The binder covers a patch of cytosine deaminase made up of one face of the helix near the start of the chain, together with neighbouring loops, strand residues and the edge of a later helix. Small and nonpolar side chains line the middle of this surface, with charged ones around them.

Target sequence: MVRSEDYQAMLDVAIAEARLGLAEGGIPIGAAMFDGEGNLLGRGHNRRVQENDPSVHAETDAFRKAGRQRSYRNCTMVTTLAPCWYCSGLVRQFNIGTLVVGESVNFQGGAQWLRDHGVKVIDLQSSECVDLLANYVVANPAIWNEDIGQD

Starting binder, a 64-residue minibinder: QESPEELLARLLKEAGEPTRELARKVIARIKADPEGGEKSLKILINAVKSFAKDELRRVAKAVQ

The two are predicted to dock like this:
């Protein structure tokens, strides 16, 4: 049985990825995937700045790093920020059973859509995640607006 | 006398900040609940190994 403190430990892994991305000059959003036993399958962070590739969000980076799995139904994806529309589609497409988000204050994305379609969505309401991203957005509003499709 | 925290910091001096941050969280969890949190602890320890492995891989490439 996965407990609340286990989800926080998973979030801490995603936060470490977010901070790695920040140190590289990128948007501090991190993610990781774990199997049903809690083993780390893959981790990643937003790389739009680092790779000049707006399609590389934390979720897609972590998913590709997790590699091919027979099933994702027992997997947990953890993100520091609620997923955008296409990352929500990735979660739904592959039936990732549990999504843990650090916060949904800076961006709400597709979390409610996922809940409506049977995904277990857990928002840990992490002030660390809120502050980490908010500080970047204040300093880099143009980069953030690009990543969410706004000007 | 060097504390466990000071020893860890000295041994991780060459480690990147993500690895050091996770290691600090491992120590904090042990101190807060020495008898519990086995799965959480395993998750964090395995993550420390994963970040450290990536750091070593980068160093190996740089010295080639």
């Amino acid at each position: 049985m996965v407990r609340s403190e286990d989800y926080q430990a998973m979030l801490d892994v995603a936060i470490a990825e977010a901070r790695l991305g920040l140190a590289e000059g990128g948007i501090p959003i991190g993610a990781a995937m774990f199997d049903g036993e809690g083993n780390l399958l893959g981790r990643g962070h937003n790389r739009r700045v680092q790779e000049n590739d707006p399609s590389v969000h934390a979720e897609t980076d972590a998913f590709r790093k997790a590699g091919r799995q027979r099933s994702y139904r027992n997997c947990t994806m953890v993100t520091t920020l609620a997923p955008c529309w296409y990352c929500s589609g990735l979660v739904r497409q592959f039936n990732i059973g549990t999504l843990v988000v650090g916060e949904s204050v800076n961006f709400q994305g597709g979390a409610q859509w996922l809940r409506d379609h049977g995904v277990k969505v857990i928002d840990l309401q992490s002030s660390e995640c809120v502050d980490l991203l908010a500080n970047y957005v204040v300093a880099n509003p143009a980069i953030w607006n690009e990543d969410i499709g706004q000007d | 006398q060097e504390s466990p925290e000071e020893l860890l910091a000295r041994l991780l001096k060459e480690a990147g900040e993500p690895t050091r941050e996770l290691a600090r969280k491992v120590i904090a969890r042990i101190k807060a609940d020495p008898e519990g949190g086995e799965k959480s602890l395993k998750i964090l320890i395995n993550a420390v190994k994963s970040f450290a492995k990536d750091e070593l891989r980068r160093v190996a490439k740089a010295v080639q």

All structures and binding outcomes here are computed, and none is measured in an assay. Each design edits the binder and is compared with the parent sequence, the best one so far.

Assuming the A47→W design were built, would it beat the parent sequence at binding the target?

Prediction: Probably not; it would fall far short. A47, in the binder's second helix, rests against target V13. Tryptophan also reaches target A16 and L20 and hydrogen-bonds to E17, but binder L44 loses target A9 and binder E21 loses its salt bridge to target R19. The large ring probably disturbs a close fit between the helices.

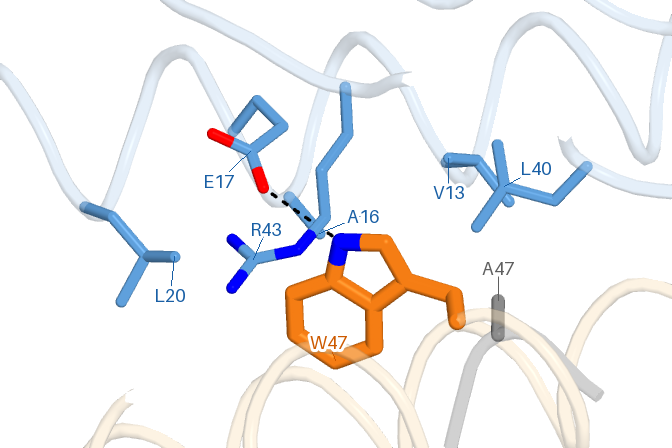
A47→W near target V13, A16, E17 and L20, with the old side chain gray, the new one orange and target residues blue. Each close-up shows one of several predicted models, with close polar atoms joined by dashes; the description keeps to bonds found in a majority of the models.

Does binding get worse or better with E21→Y + G37→Q + I43→Y + A47→W?

Prediction: Much worse, most likely. Binder Y21 trades the salt bridge to target R19 for packing and a hydrogen bond to E128, while binder Q37 only grazes the target. Binder I43 lies against target D6, A9, M10 and F34, but tyrosine moves to the loop at E37 and G38, and binder W47 takes over much of the vacated patch. This rearrangement suggests crowding, though no single edit can be blamed.

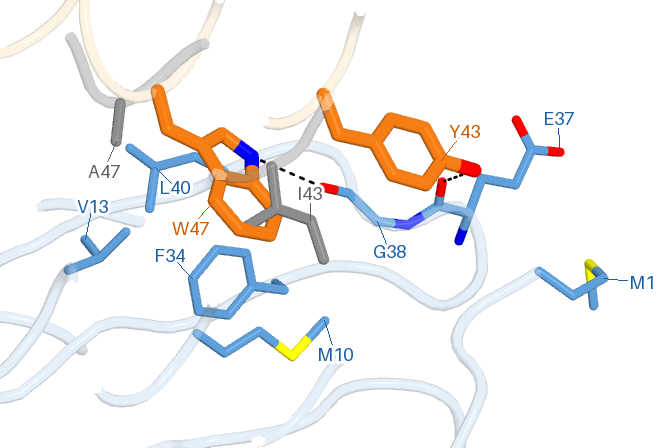
I43→Y and A47→W with target M10, V13, F34, E37 and G38.

Is L22→W + G37→E + S40→R + I43→W worth trying?

Prediction: Probably not; binding is expected to fall steeply. The model cannot place this design reliably, so its contacts are unknown. In the parent sequence, L22 lies against target D12 and A16, S40 hydrogen-bonds to target E5 and D6, and I43 covers the patch at target M10. Larger side chains at all of these sites may simply not fit.

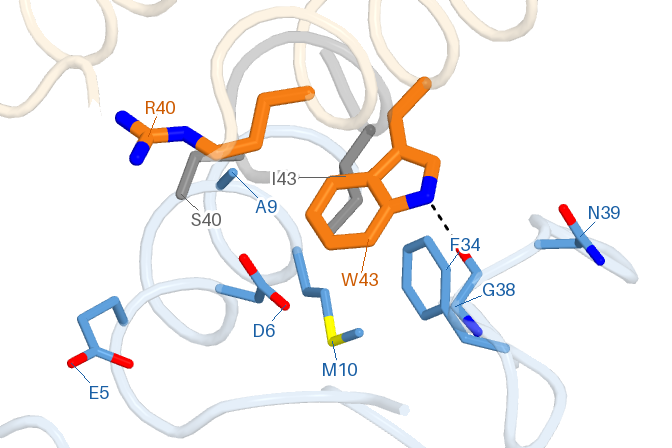
I43→W and S40→R with target E5, D6, A9, M10 and F34.

Does K25→E + A47→E tend to improve or spoil binding?

Prediction: It tends to spoil it badly. No dependable bound arrangement emerges. K25, in the binder's first helix, forms salt bridges with target D12 and E128, which glutamate would be expected to repel. The other glutamate would put a charge against nonpolar target V13. Either could explain the loss.

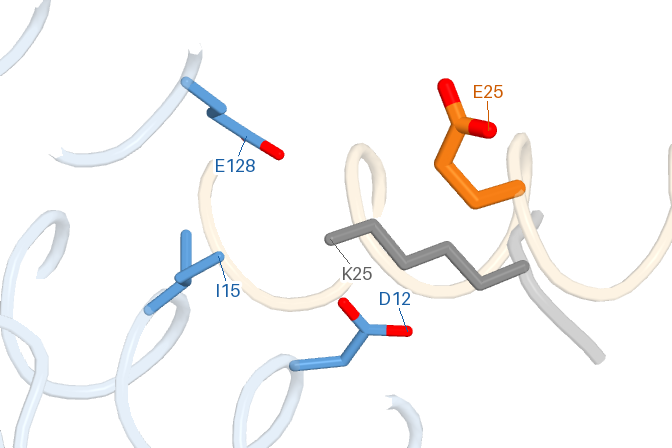
K25→E, laid onto the parent sequence's pose, with target D12, I15 and E128.

Would swapping the parent sequence for P18→L + L22→T + K25→L + S50→Q improve our hit against the target?

Prediction: No, a major setback. The binder's position becomes uncertain. The edits replace side chains that touch target L20 (P18), pack against D12 and A16 (L22), pair with D12 and E128 (K25) and hydrogen-bond to R43 (S50). Leucine cannot form salt bridges and threonine offers less nonpolar surface, but the effects cannot be separated.

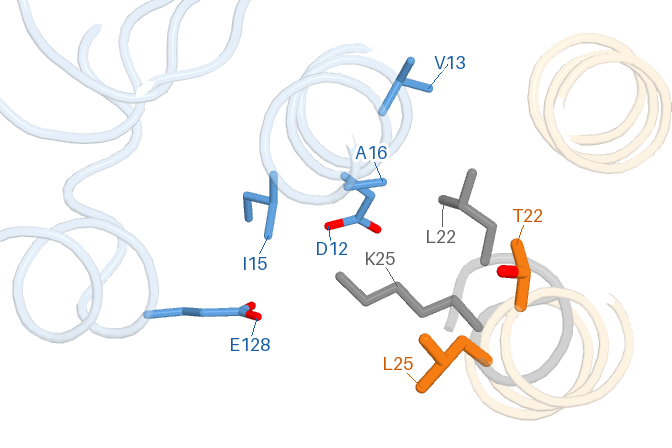
K25→L and L22→T, laid onto the parent sequence's pose, with target D12, V13, A16 and E128.

What is the binding consequence of K25→R?

Prediction: None. Arginine keeps the packing on target D12 and the salt bridges to D12 and E128. It also approaches the positive target R19, which loses its salt bridge to binder E21. Either positive side chain seems to serve here, and the parent sequence keeps K25.

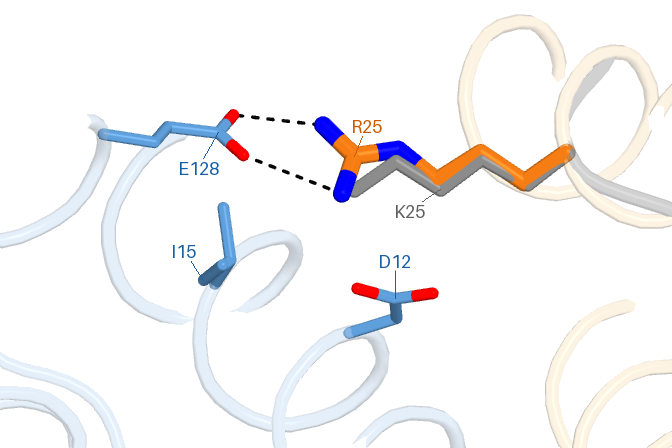
K25→R with target D12, I15 and E128.

If P18→M + A47→K were built, would it beat the parent sequence?

Prediction: Probably not; it would trail by a wide margin. The model finds no convincing way to dock it. Methionine replaces the proline touching target L20, and lysine puts a long, charged side chain where alanine meets target V13. The result fits a need for a small nonpolar residue at binder position 47, although methionine may contribute.

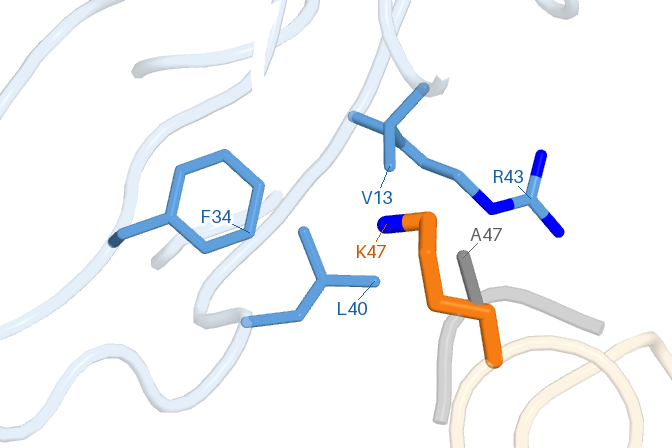
A47→K, laid onto the parent sequence's pose, with target V13, F34, L40 and R43.

Can you tell me whether binding gets worse or better with K39→Q + F51→I?

Prediction: Better, most likely. Both edits sit in the binder's second helix. Like lysine, Q39 packs against target D6, and it adds a hydrogen bond to the backbone of target E37. Binder F51 touches target A16, E17 and R43, whereas the smaller isoleucine meets L20 and R43. A firmer hold on the loop, a better nonpolar fit, or both could be responsible. Both edits enter the parent sequence.

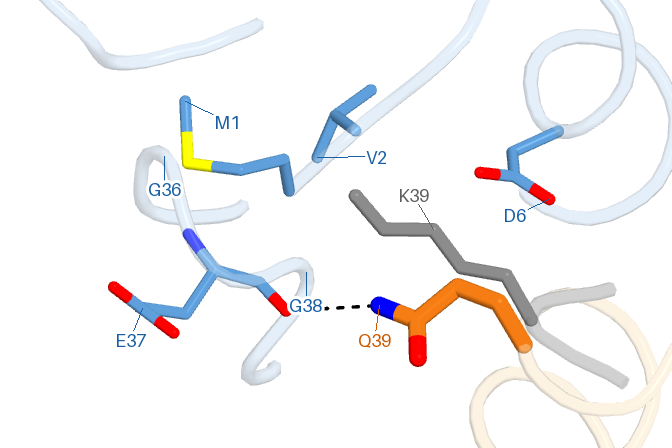
K39→Q with target M1, V2, D6, E37 and G38.

What about E14→T: is it worth making?

Prediction: Probably, yes. A gain in binding is expected. Neither side chain at this position in the binder's first helix keeps a steady hold on the target, so contacts do not explain the gain. T14 is carried forward.

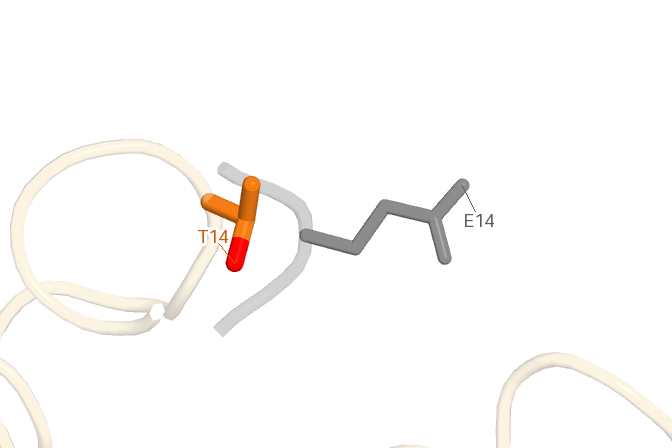
E14→T, with no target residue close enough to be drawn.

Is L12→M + P18→D + L44→Q + I51→F likely to improve or spoil binding?

Prediction: It is likely to spoil it severely. Binder position 12 stays off the interface. Binder P18 by now touches target R19 and L20, and aspartate keeps only L20, setting a charge against a nonpolar side chain. Binder Q44 retains target A9 and adds a hydrogen bond to D12, while binder F51 leaves target L20 for A16 and E17. Poorer nonpolar packing around L20 is one possible cause.

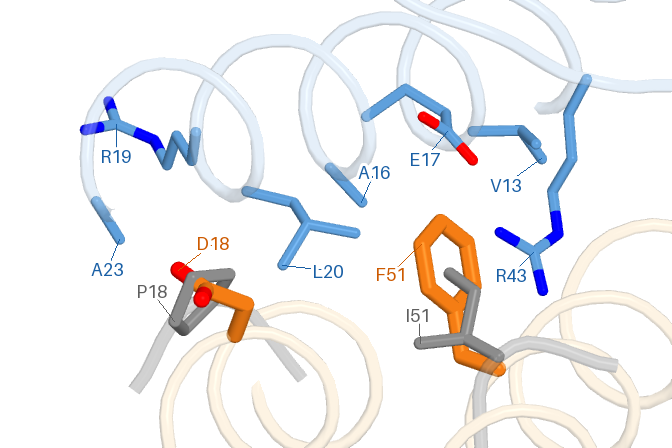
I51→F and P18→D with target A16, E17, R19, L20 and R43.

Would replacing the parent sequence with R29→D + G36→R improve our hit?

Prediction: No, a large step back. R29, in the binder's first helix, forms a salt bridge with target D12. Aspartate puts a like charge there instead, and binder K25 stops packing on D12. Position 36, in the binder's loop, has no lasting target contact before or after. Repulsion or a stiffer loop might matter, but this pair does not isolate either.

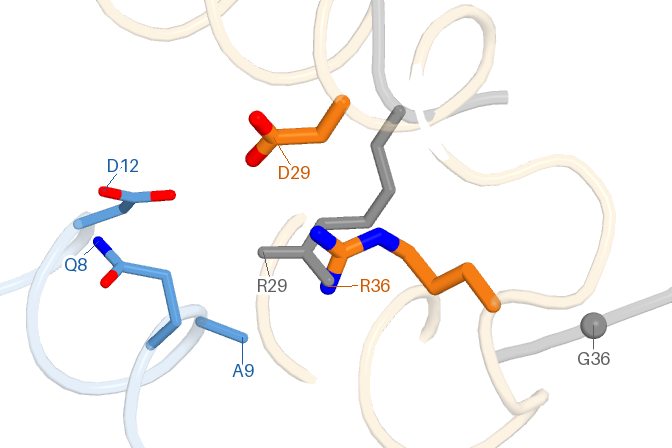
R29→D and G36→R with target Q8, A9 and D12.

What does Q39→I + I43→L + L44→A + A47→T do to binding?

Prediction: Decline. The drop is large, and the model yields no trustworthy complex. Isoleucine cannot make the side-chain hydrogen bond from binder Q39 to target E37. The other edits reshape the binder's packing against target A9, M10, V13 and F34. Even modest changes of shape may add up to a poor fit here.

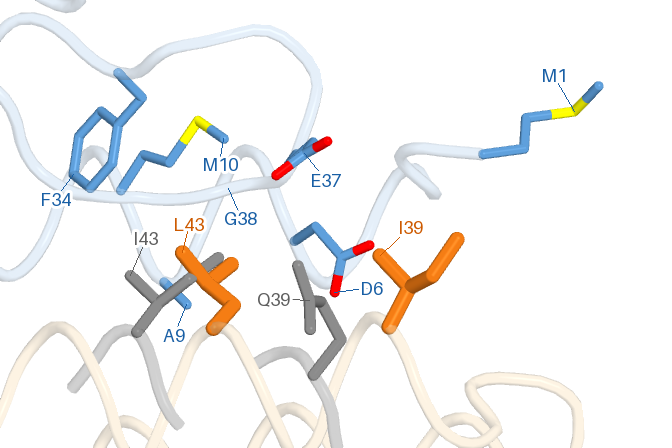
I43→L and Q39→I with target D6, A9, M10, F34 and E37.

Assuming P18→I + R29→D + D33→N + Q39→M were built, would it outdo the parent sequence?

Prediction: Most likely, yes. Binder I18 adds target A16 to the packing on R19 and L20. Binder M39 gives up the hydrogen bond but lies across target M1, V2, D6, E37 and G38. Binder N33, like the aspartate before it, stays clear of the target. Elsewhere, binder R10 hydrogen-bonds to the backbone of target A23, and binder L11 meets A23 and E24.

Broader packing plausibly drives the predicted gain, though no edit can claim it alone. It comes despite binder D29 facing target D12 and binder K25 losing its salt bridge there, so R29→D does not by itself rule out an improvement. All four edits are carried forward.

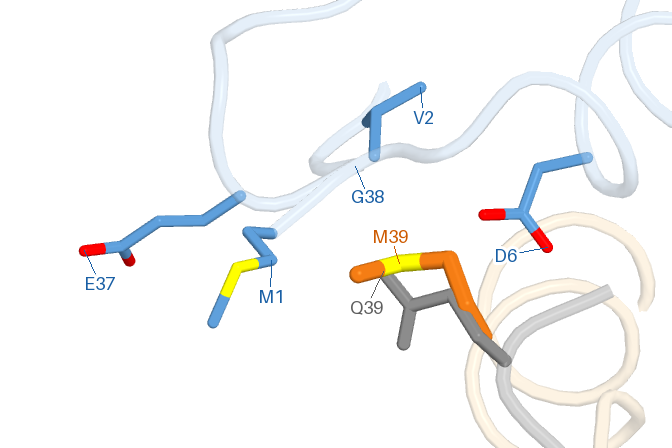
Q39→M with target M1, V2, D6, E37 and G38.

Does binding get better or worse with G36→R alone?

Prediction: Most likely neither. The binder's loop glycine now just brushes target R3 and D6. Arginine adds a salt bridge to D6 and a hydrogen bond to the M1 backbone, but sits beside the positive R3. Binder S40 loses its hydrogen bond to target D6, and binder V26 loses target A9. Gains and losses seem to cancel, and G36 stays.

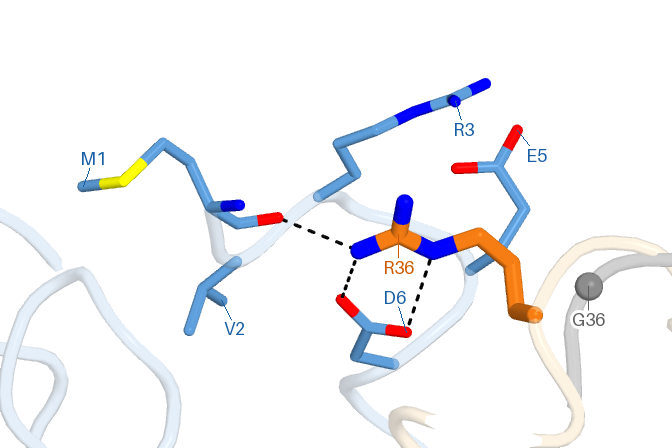
G36→R with target M1, R3 and D6.

Would A15→Y + I43→Y be worthwhile?

Prediction: Probably not; binding is expected to drop sharply. Binder A15 skims target L20, while tyrosine there finds no stable contact. Binder Y43 keeps target A9, M10 and F34, reaches G38 and hydrogen-bonds to D6. However, binder R10 and L11 lose their hold on target A23 and E24. The added bulk at either site may shift the first helix.

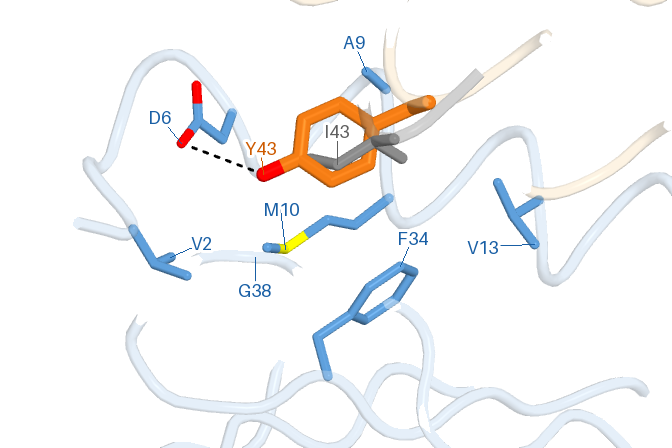
I43→Y with target D6, A9, M10, F34 and G38.

Does Q1→S tend to improve or spoil binding?

Prediction: It seems to do neither. The binder's first residue has no steady contact with the target as glutamine or serine, which fits the lack of change. Q1 stays.

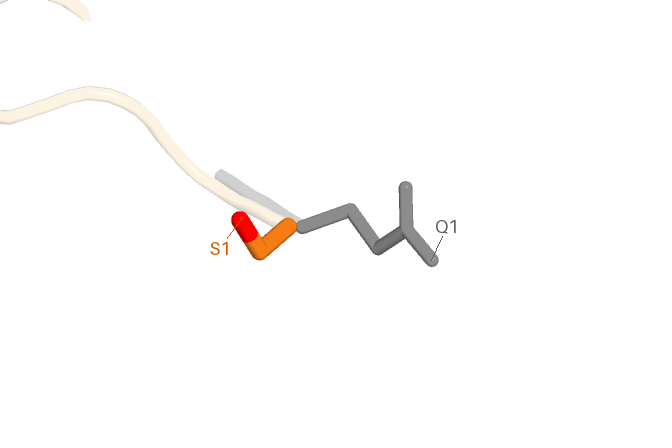
Q1→S, with no target residue near enough to be drawn.

The best design overall carries E14→T + P18→I + R29→D + D33→N + K39→M + F51→I relative to the start. It is predicted to bind far better than the starting binder, with a confidently modelled interface.

Final sequence: QESPEELLARLLKTAGEITRELARKVIADIKANPEGGEMSLKILINAVKSIAKDELRRVAKAVQ

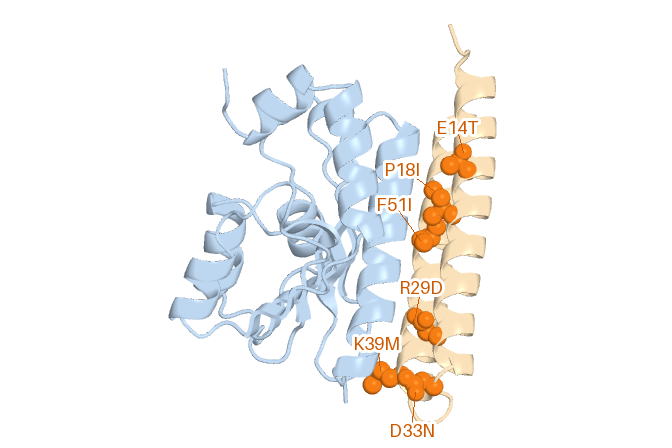
The whole final complex, with the target pale blue, the binder pale orange and side chains that differ from the start as orange spheres.

The predictions favor a closely fitted nonpolar centre: binder A47 against target V13, I43 against target A9, M10 and F34, and L22 against target D12, V13 and A16. Around it, the best design sets binder I18 and I51 against target L20 and a flexible M39 across the target's first residues and its E37 loop, although these arrive alongside other edits. Binder R10, L11 and T14 extend the contact to target A23.

At the rim, they favor lysine or arginine at binder position 25, near target E128. The best design also keeps binder S40 hydrogen-bonded to target D6, binder S50 and D54 engaging target R43, and binder R58 paired with target E24.

They argue most directly against bulk at binder position 47. Charge there, aromatic rings at position 43 and loss of the positive charge at position 25 also look worth avoiding, though these appear only in combined edits. Extra contacts that displace existing ones tend to bring no predicted gain.